# An antibody Fv against an RsgI anti-sigma domain protein

The starting design was an antibody Fv modelled against the strands and adjoining loops of an RsgI N-terminal anti-sigma domain-containing protein from Bacillota. Every structure and binding outcome described here was computed, and none was measured.

Target sequence: MTMQAIVIGVQRNRLLVLDLETRQRVIVHTPHAHRFRQGNVVRIRYNGVMTRSIPPQITAISIFALPWGGPWCNANTCQ

Starting design: VH: QVQLVQSGAEVKKPGASVKVSCKASGYTFTSAFIHWVRQAPGQGLEWMGYILPAYGFTKYNEKFRGKATMTSDTSASTAYMELSSLRSDDTAVYYCARDEILSKGLDYWGQGTTVTVSS VL: DIVMTQSPSTLSASVGDRVTITCKASQDVSDELAWYQQKPGKAPKLLISDNSKLHSGVPSRFSGSGSGTEFTLTISSLQPDDFATYFCQQSNKHPWTFGQGTKLEIK

Structure prediction before any mutation:
Amino acid sequence: MTMQAIVIGVQRNRLLVLDLETRQRVIVHTPHAHRFRQGNVVRIRYNGVMTRSIPPQITAISIFALPWGGPWCNANTCQ
Amino acid sequence: QVQLVQSGAEVKKPGASVKVSCKASGYTFTSAFIHWVRQAPGQGLEWMGYILPAYGFTKYNEKFRGKATMTSDTSASTAYMELSSLRSDDTAVYYCARDEILSKGLDYWGQGTTVTVSS
Amino acid sequence: DIVMTQSPSTLSASVGDRVTITCKASQDVSDELAWYQQKPGKAPKLLISDNSKLHSGVPSRFSGSGSGTEFTLTISSLQPDDFATYFCQQSNKHPWTFGQGTKLEIK
């Protein structure tokens, strides 16, 4: 499964993000958290499992920042 | 401090289009969503969708898909909404409003743009 | 779509009264509920976000409570500036939806 989100917090081994599709907060576990900053938009691939915590948590299989100002897929046009 | 200033009132005929602008100041324009909300005369508020300006990411209320097109110009700190194929029931006040990412709520609103569609 | 139903539609009250406005959601919206005040010819003004967080500059006589499907806006001692229309709004599910409004009038 794939999520596009904006980074709102960075900690060791995890990010707090806002899911752009749902506007819900999600904690993302990744050893690569240090590569990102608040305001980055990221594409996250994960196994589809979310915890029932508040906020829910996922583990990233892969995560990378999207270029600022580039064209984006939105919920209605992204596959 | 935070301010959203919208373009002036428009009178249009059915079938025309209109583009409403929303100029933001007092914050980093690319750091927040801009929502569009309409209010028909004597009616309640209706959410139309939002845009994240730096990335052009949009989410529409499906009711307005094909009717509304939201865009932004980050160099001008301005969001736009274009309404196409106007009908008389598109007559309303159209608001832009800021959604600060860290809290949920539309904390600053533009003054509204009245669009009147008369046959 | 999640339907937000406010009651009452119109409320008559006097300065100094304690008033309550109820908002019911057709589905669980957790605490993702905001309240707005709107005066004629003006844009809505955010009063409360996340059910109970008072927005900066809003008088403390305003408070929000509830969760899930039922929410209440309370004005503890009504002031002349408070006569307006009030809207609730959920942000839990797309599309975001507003209540139909409650008009608060002078008695």

Antibody residues are labelled heavy or light and numbered sequentially along each chain. Target R23 sat at the centre of the interface, salt-bridged to heavy D99 and surrounded by heavy F33, heavy Y50 and light W96. Heavy CDR-H3 covered the nonpolar target residues I6, I8 and L18, while CDR-H2 stretched from target L20 and E21 to V41, W68 and W72. The light chain met target T22 and Q24.

Each step made one replacement in the parent sequence, meaning the best design so far, and only improvements were carried forward.

## The heavy-chain loops around target L20 and R23

Step 1 made heavy G56L, at a CDR-H2 glycine that only grazed target W72. Predicted binding was essentially unchanged, and the parent sequence stayed. The leucine found no lasting partner, which may explain the indifference. Heavy Y50 and light H94 gained hydrogen bonds to the backbone of target E21 and T22, respectively, without evident benefit.

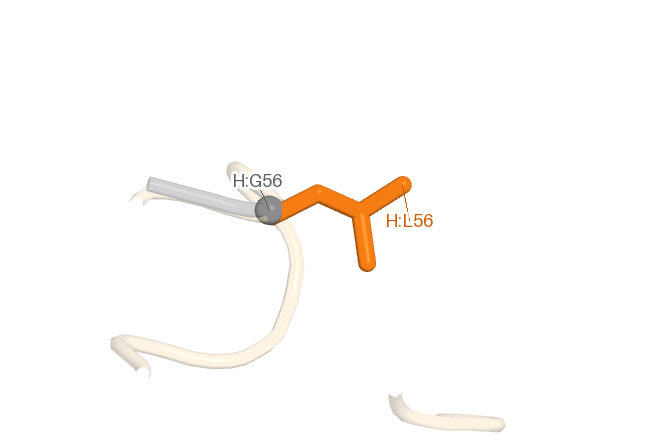
Heavy G56L, with the old binder laid onto the new pose, the old side chain gray and the new one orange; target residues, blue in the close-ups, are too distant to be drawn here. Each close-up shows one of several predicted models, with close polar atoms joined by dashes; the text goes by what most predictions agree on, which may be fewer bonds.

In step 2, heavy L102E replaced a CDR-H3 leucine that lay against target I8 and hydrogen-bonded through its backbone to target R25. Predicted affinity was lower. The variant could not be placed reliably on the target, but a carboxylate is probably a poor neighbour for a nonpolar isoleucine.

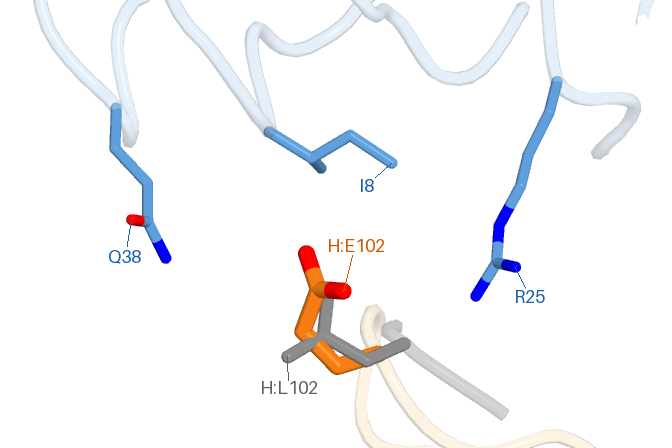
Heavy L102E laid onto the parent pose, with target I8, R25 and Q38.

Heavy L52M, in step 3, altered the CDR-H2 leucine resting on target L20. It was predicted to diminish binding, and no dependable arrangement of the complex emerged. Methionine is also hydrophobic, so its different shape or greater flexibility may have been the cost.

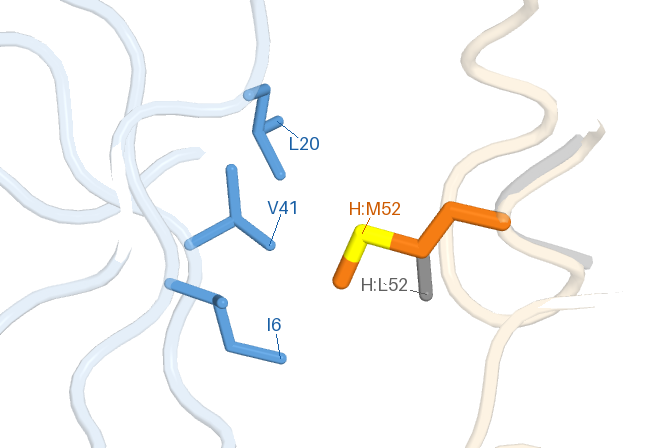
Heavy L52M laid onto the parent pose, with target I6, L20 and V41.

Step 4 introduced heavy D99F at the aspartate that lay against target R23 and formed a salt bridge with it. Predicted binding was far weaker. The pose was uncertain, but phenylalanine cannot pair with a charge, and it likely left the enclosed arginine both crowded and uncompensated.

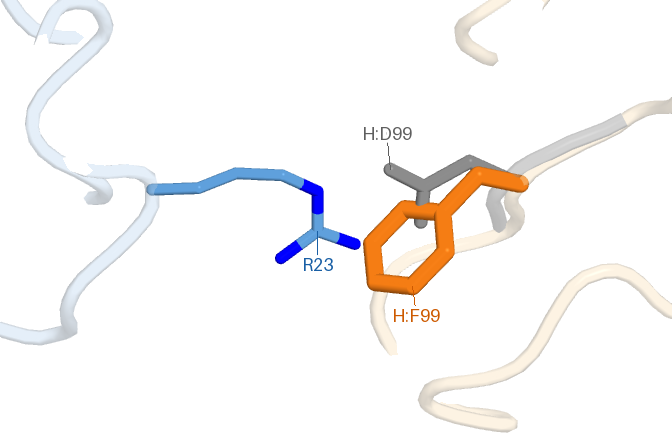
Heavy D99F laid onto the parent pose, beside target R23.

## The target's L20 to T22 loop and neighbouring strands

Step 5, heavy F57Y, added a hydroxyl to the ring lying across target L20 and E21. Predicted binding was reduced, and the model gave no trustworthy contacts. The hydroxyl may have had to shed water without finding a hydrogen-bond partner in return.

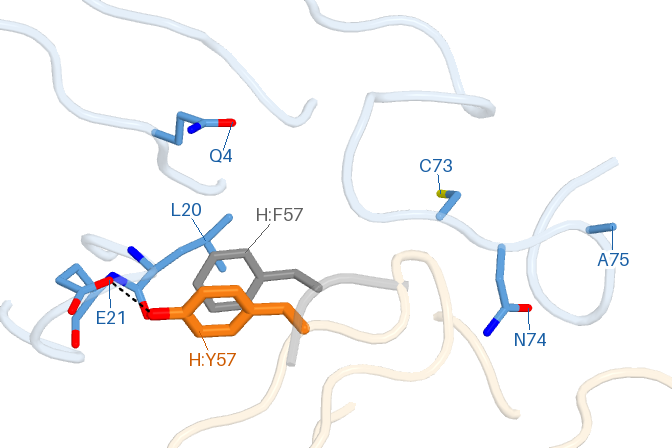
Heavy F57Y, with target Q4, L20, E21 and C73 to A75.

In step 6, light H94K changed the CDR-L3 histidine that touched target T22. This variant had lower predicted affinity and no well-defined binding mode. A long, charged lysine perhaps fitted against the threonine less neatly than a compact ring.

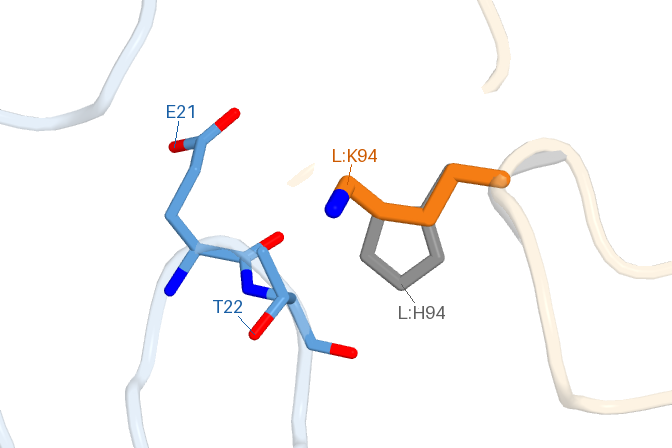
Light H94K laid onto the parent pose, with target E21 and T22.

Heavy I101Q followed in step 7, at the CDR-H3 isoleucine covering target I6 and L18. Predicted affinity was much lower. The new contacts could not be established, though a polar amide on this hydrophobic strand surface would be expected to bury poorly.

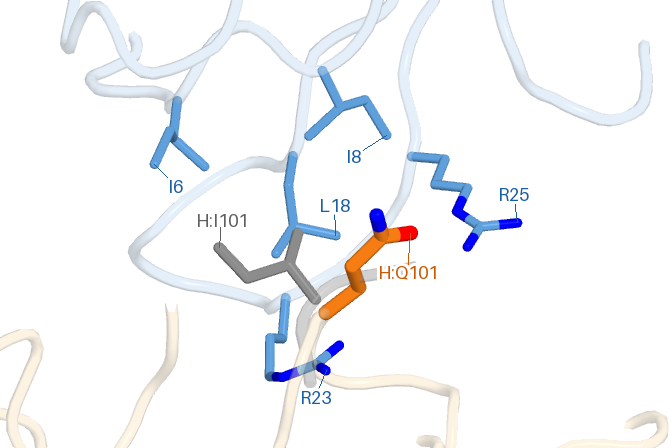
Heavy I101Q laid onto the parent pose, with target I6, I8, L18, R23 and R25.

Step 8 made heavy K59H, where the lysine had run alongside target E21 and formed a salt bridge with it. Predicted binding was weaker, and the Fv's placement was doubtful. Histidine is shorter and mostly uncharged at neutral pH, so it probably could not maintain the ion pair.

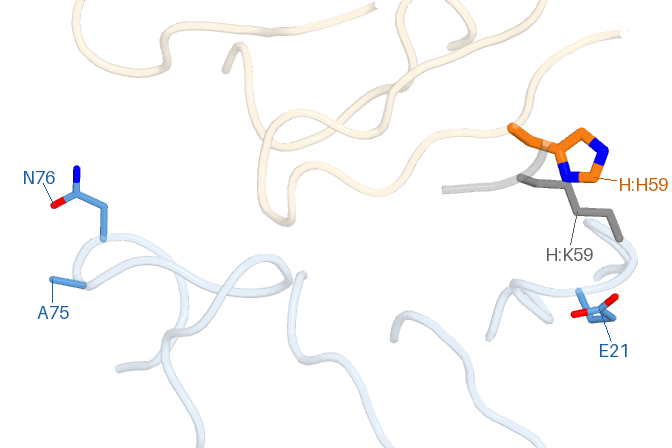
Heavy K59H, with target E21, A75 and N76.

## Along CDR-H2 and CDR-H3

In step 9, heavy Y55W replaced a tyrosine that contacted target V41, W68 and W72, with its backbone hydrogen-bonded to that W72. The replacement was predicted to diminish binding. No reliable pose showed why, but the larger indole may have been hard to accommodate beside the target's tryptophans.

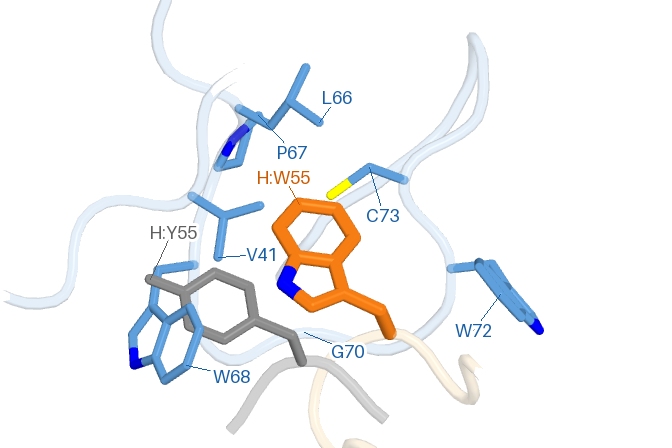
Heavy Y55W, with nearby target residues including V41, W68 and W72.

Step 10, heavy E100I, concerned a CDR-H3 glutamate with no persistent target contact. Predicted binding was reduced, and the complex was poorly defined. The contacts do not explain this result; an effect on the loop's own conformation is one possibility.

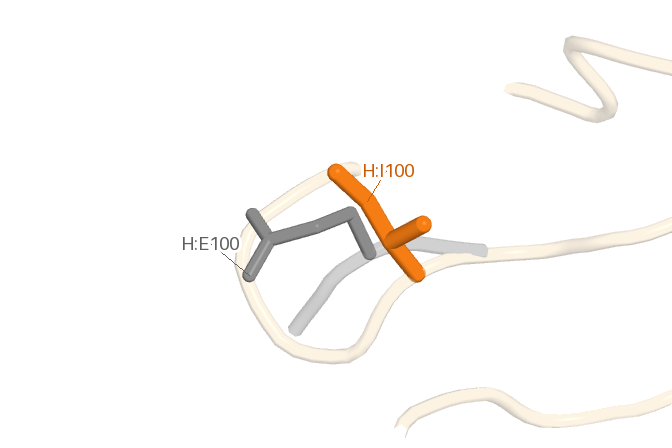
Heavy E100I, with no target residue close enough to be drawn.

Step 11 returned to the leucine on target L20 with heavy L52I. Predicted affinity was lower, and the model did not settle on a pose. Isoleucine has leucine's size but branches nearer the backbone, so this result and the methionine one suggested that shape mattered here beyond hydrophobicity alone.

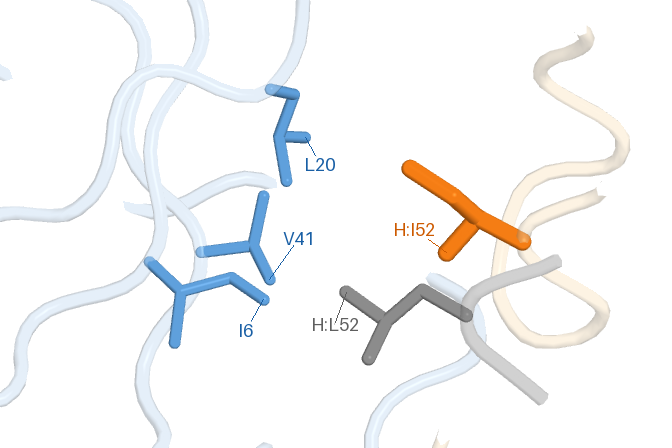
Heavy L52I, with target I6, L20 and V41.

Heavy K59L, in step 12, revisited the lysine paired with target E21. Predicted binding was weaker. The geometry was unresolved, but with both histidine and leucine falling short, the likeliest reading was that this position benefited from a positive charge able to reach the glutamate.

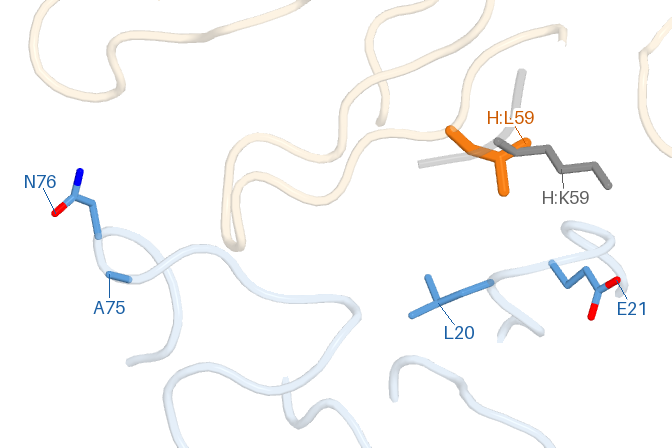
Heavy K59L, with target L20, E21, A75 and N76.

Step 13 made heavy Y55S at the tyrosine lying among target V41, W68 and W72. Predicted binding was far stronger, and this variant became the parent sequence. The serine touched only target W68, while heavy A54 now reached target W72 and light H94 hydrogen-bonded to the backbone of target T22. That bond had also appeared in step 1 without benefit, so relief of crowding around CDR-H2 seemed the better explanation.

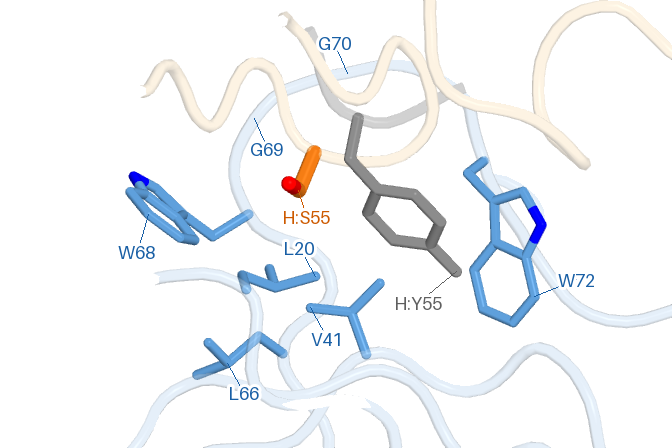
Heavy Y55S, with nearby target residues including L20, V41, W68 and W72.

## The light-chain edge at target Q24

In step 14, light N92L replaced an asparagine whose backbone hydrogen-bonded to target Q24 in the new parent sequence. Predicted affinity stayed about level, so the replacement was not kept. Leucine made the same bond, as might be expected of a main-chain interaction. Heavy I101 gained contact with target L18, while heavy A54 lost target W72 and light E32 lost its hydrogen bond to target Q24.

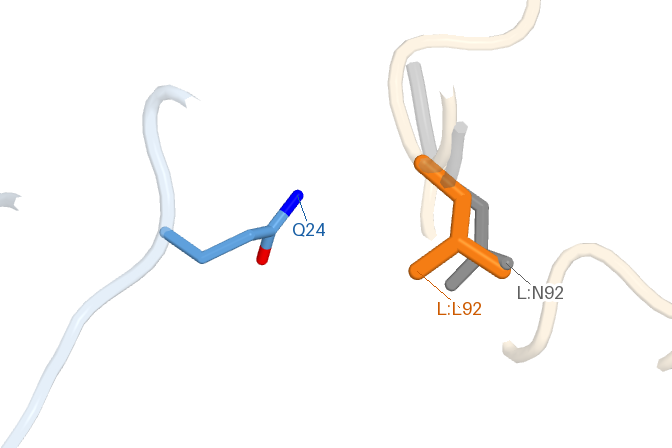
Light N92L beside target Q24.

## The surface around target I6, V41 and W72

Step 15 applied heavy L52Y to the leucine that still rested on target L20. Predicted binding was improved, and the replacement joined heavy Y55S in the parent sequence. The tyrosine spanned target I6, L20 and V41, and heavy F33 also reached target I6, although heavy A54 parted from target W72 and heavy L102 from target I8. A broad, rigid ring probably covered this patch better than an aliphatic chain. Methionine and isoleucine, however, had been tried only alongside heavy Y55, so they were not strictly comparable.

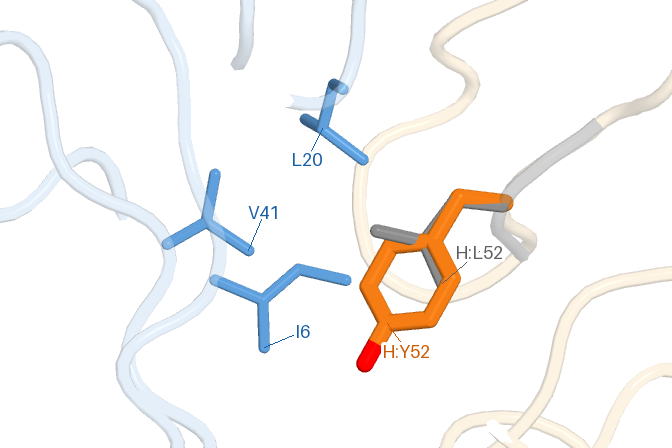
Heavy L52Y, with target I6, L20 and V41.

Heavy S55F, in step 16, changed the serine, which by then lay against target V41. Predicted affinity was much lower, and serine was retained. The phenylalanine contacted target V41, L66, P67 and W68, and the backbone of light S91 gained a hydrogen bond to target Q24, but heavy Y52 lost its contact with target V41. The two rings may have competed for space. Like the tyrosine and tryptophan results, this suggested that bulk here disturbed the fit even when it touched more of the target.

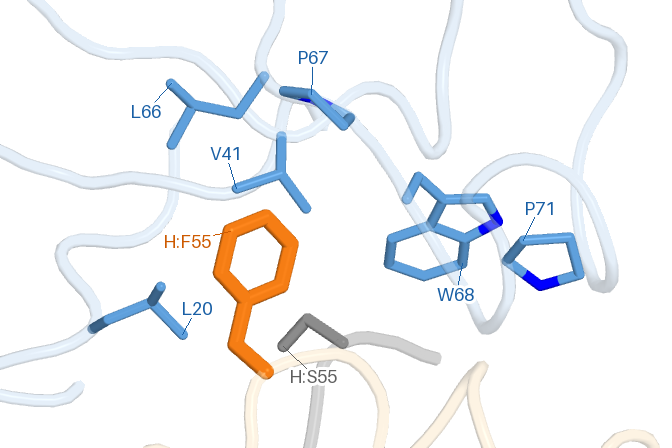
Heavy S55F, with target L20, V41, L66, P67, W68 and P71.

Step 17 made heavy I101V, at an isoleucine whose only steady contact in this parent sequence was a hydrogen bond from its backbone to target R23. The replacement was predicted to boost binding and was kept. Valine preserved that bond and nestled against target I6 and W72, while heavy S55 regained target W68 and heavy L102 regained target I8. Trimming one carbon probably let the loop seat more closely while keeping the nonpolar character that glutamine had lacked.

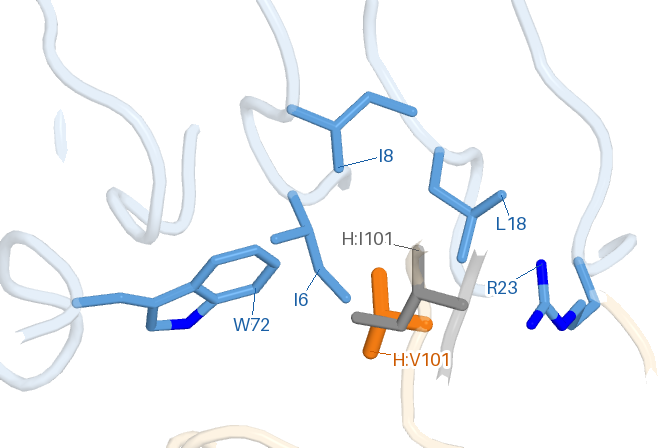
Heavy I101V, with target I6, I8, L18, R23 and W72.

## The whole interface

The best design carried heavy L52Y/Y55S/I101V. Its predicted binding was far stronger than that of the start, and its interface was modelled with confidence. In that model, heavy S55 also hydrogen-bonded to target Q4, and heavy S31, V101 and L102 gathered around target W72.

Final design: VH: QVQLVQSGAEVKKPGASVKVSCKASGYTFTSAFIHWVRQAPGQGLEWMGYIYPASGFTKYNEKFRGKATMTSDTSASTAYMELSSLRSDDTAVYYCARDEVLSKGLDYWGQGTTVTVSS VL: DIVMTQSPSTLSASVGDRVTITCKASQDVSDELAWYQQKPGKAPKLLISDNSKLHSGVPSRFSGSGSGTEFTLTISSLQPDDFATYFCQQSNKHPWTFGQGTKLEIK

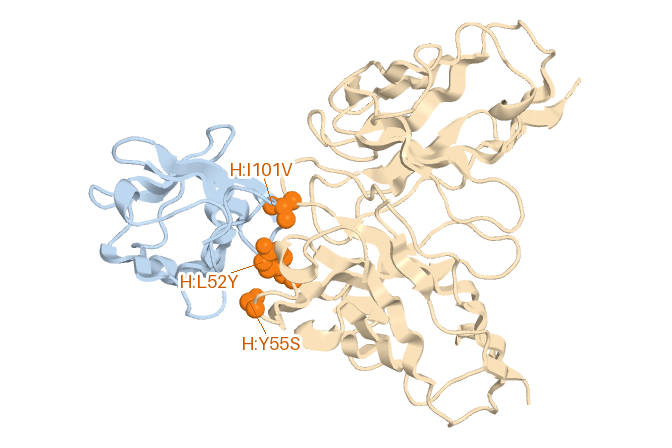
The final complex, with the target pale blue, the binder pale orange and the side chains that differ from the start as orange spheres.

The predictions favored a binder that answered the charges of target R23 and E21, with aspartate at heavy 99 and lysine at heavy 59, respectively. Heavy F33, heavy Y50 and light W96 supplied an aromatic surround for the arginine, though they were never varied. On the hydrophobic surface, the preferred residues were tyrosine at heavy 52 across target I6, L20 and V41, a compact valine at heavy 101, and leucine at heavy 102 against target I8. Heavy 55 did best as a small serine, while the target's L20 to T22 loop was better served by phenylalanine at heavy 57 and histidine at light 94 than by the alternatives tried.

The predictions argued most strongly against an aromatic ring at heavy 55, a ring in place of the acid at heavy 99, and a polar side chain at heavy 101. They also disfavored an acid at heavy 102, loss of the charge at heavy 59, and isoleucine in place of heavy E100, even though that glutamate had no steady partner on the target.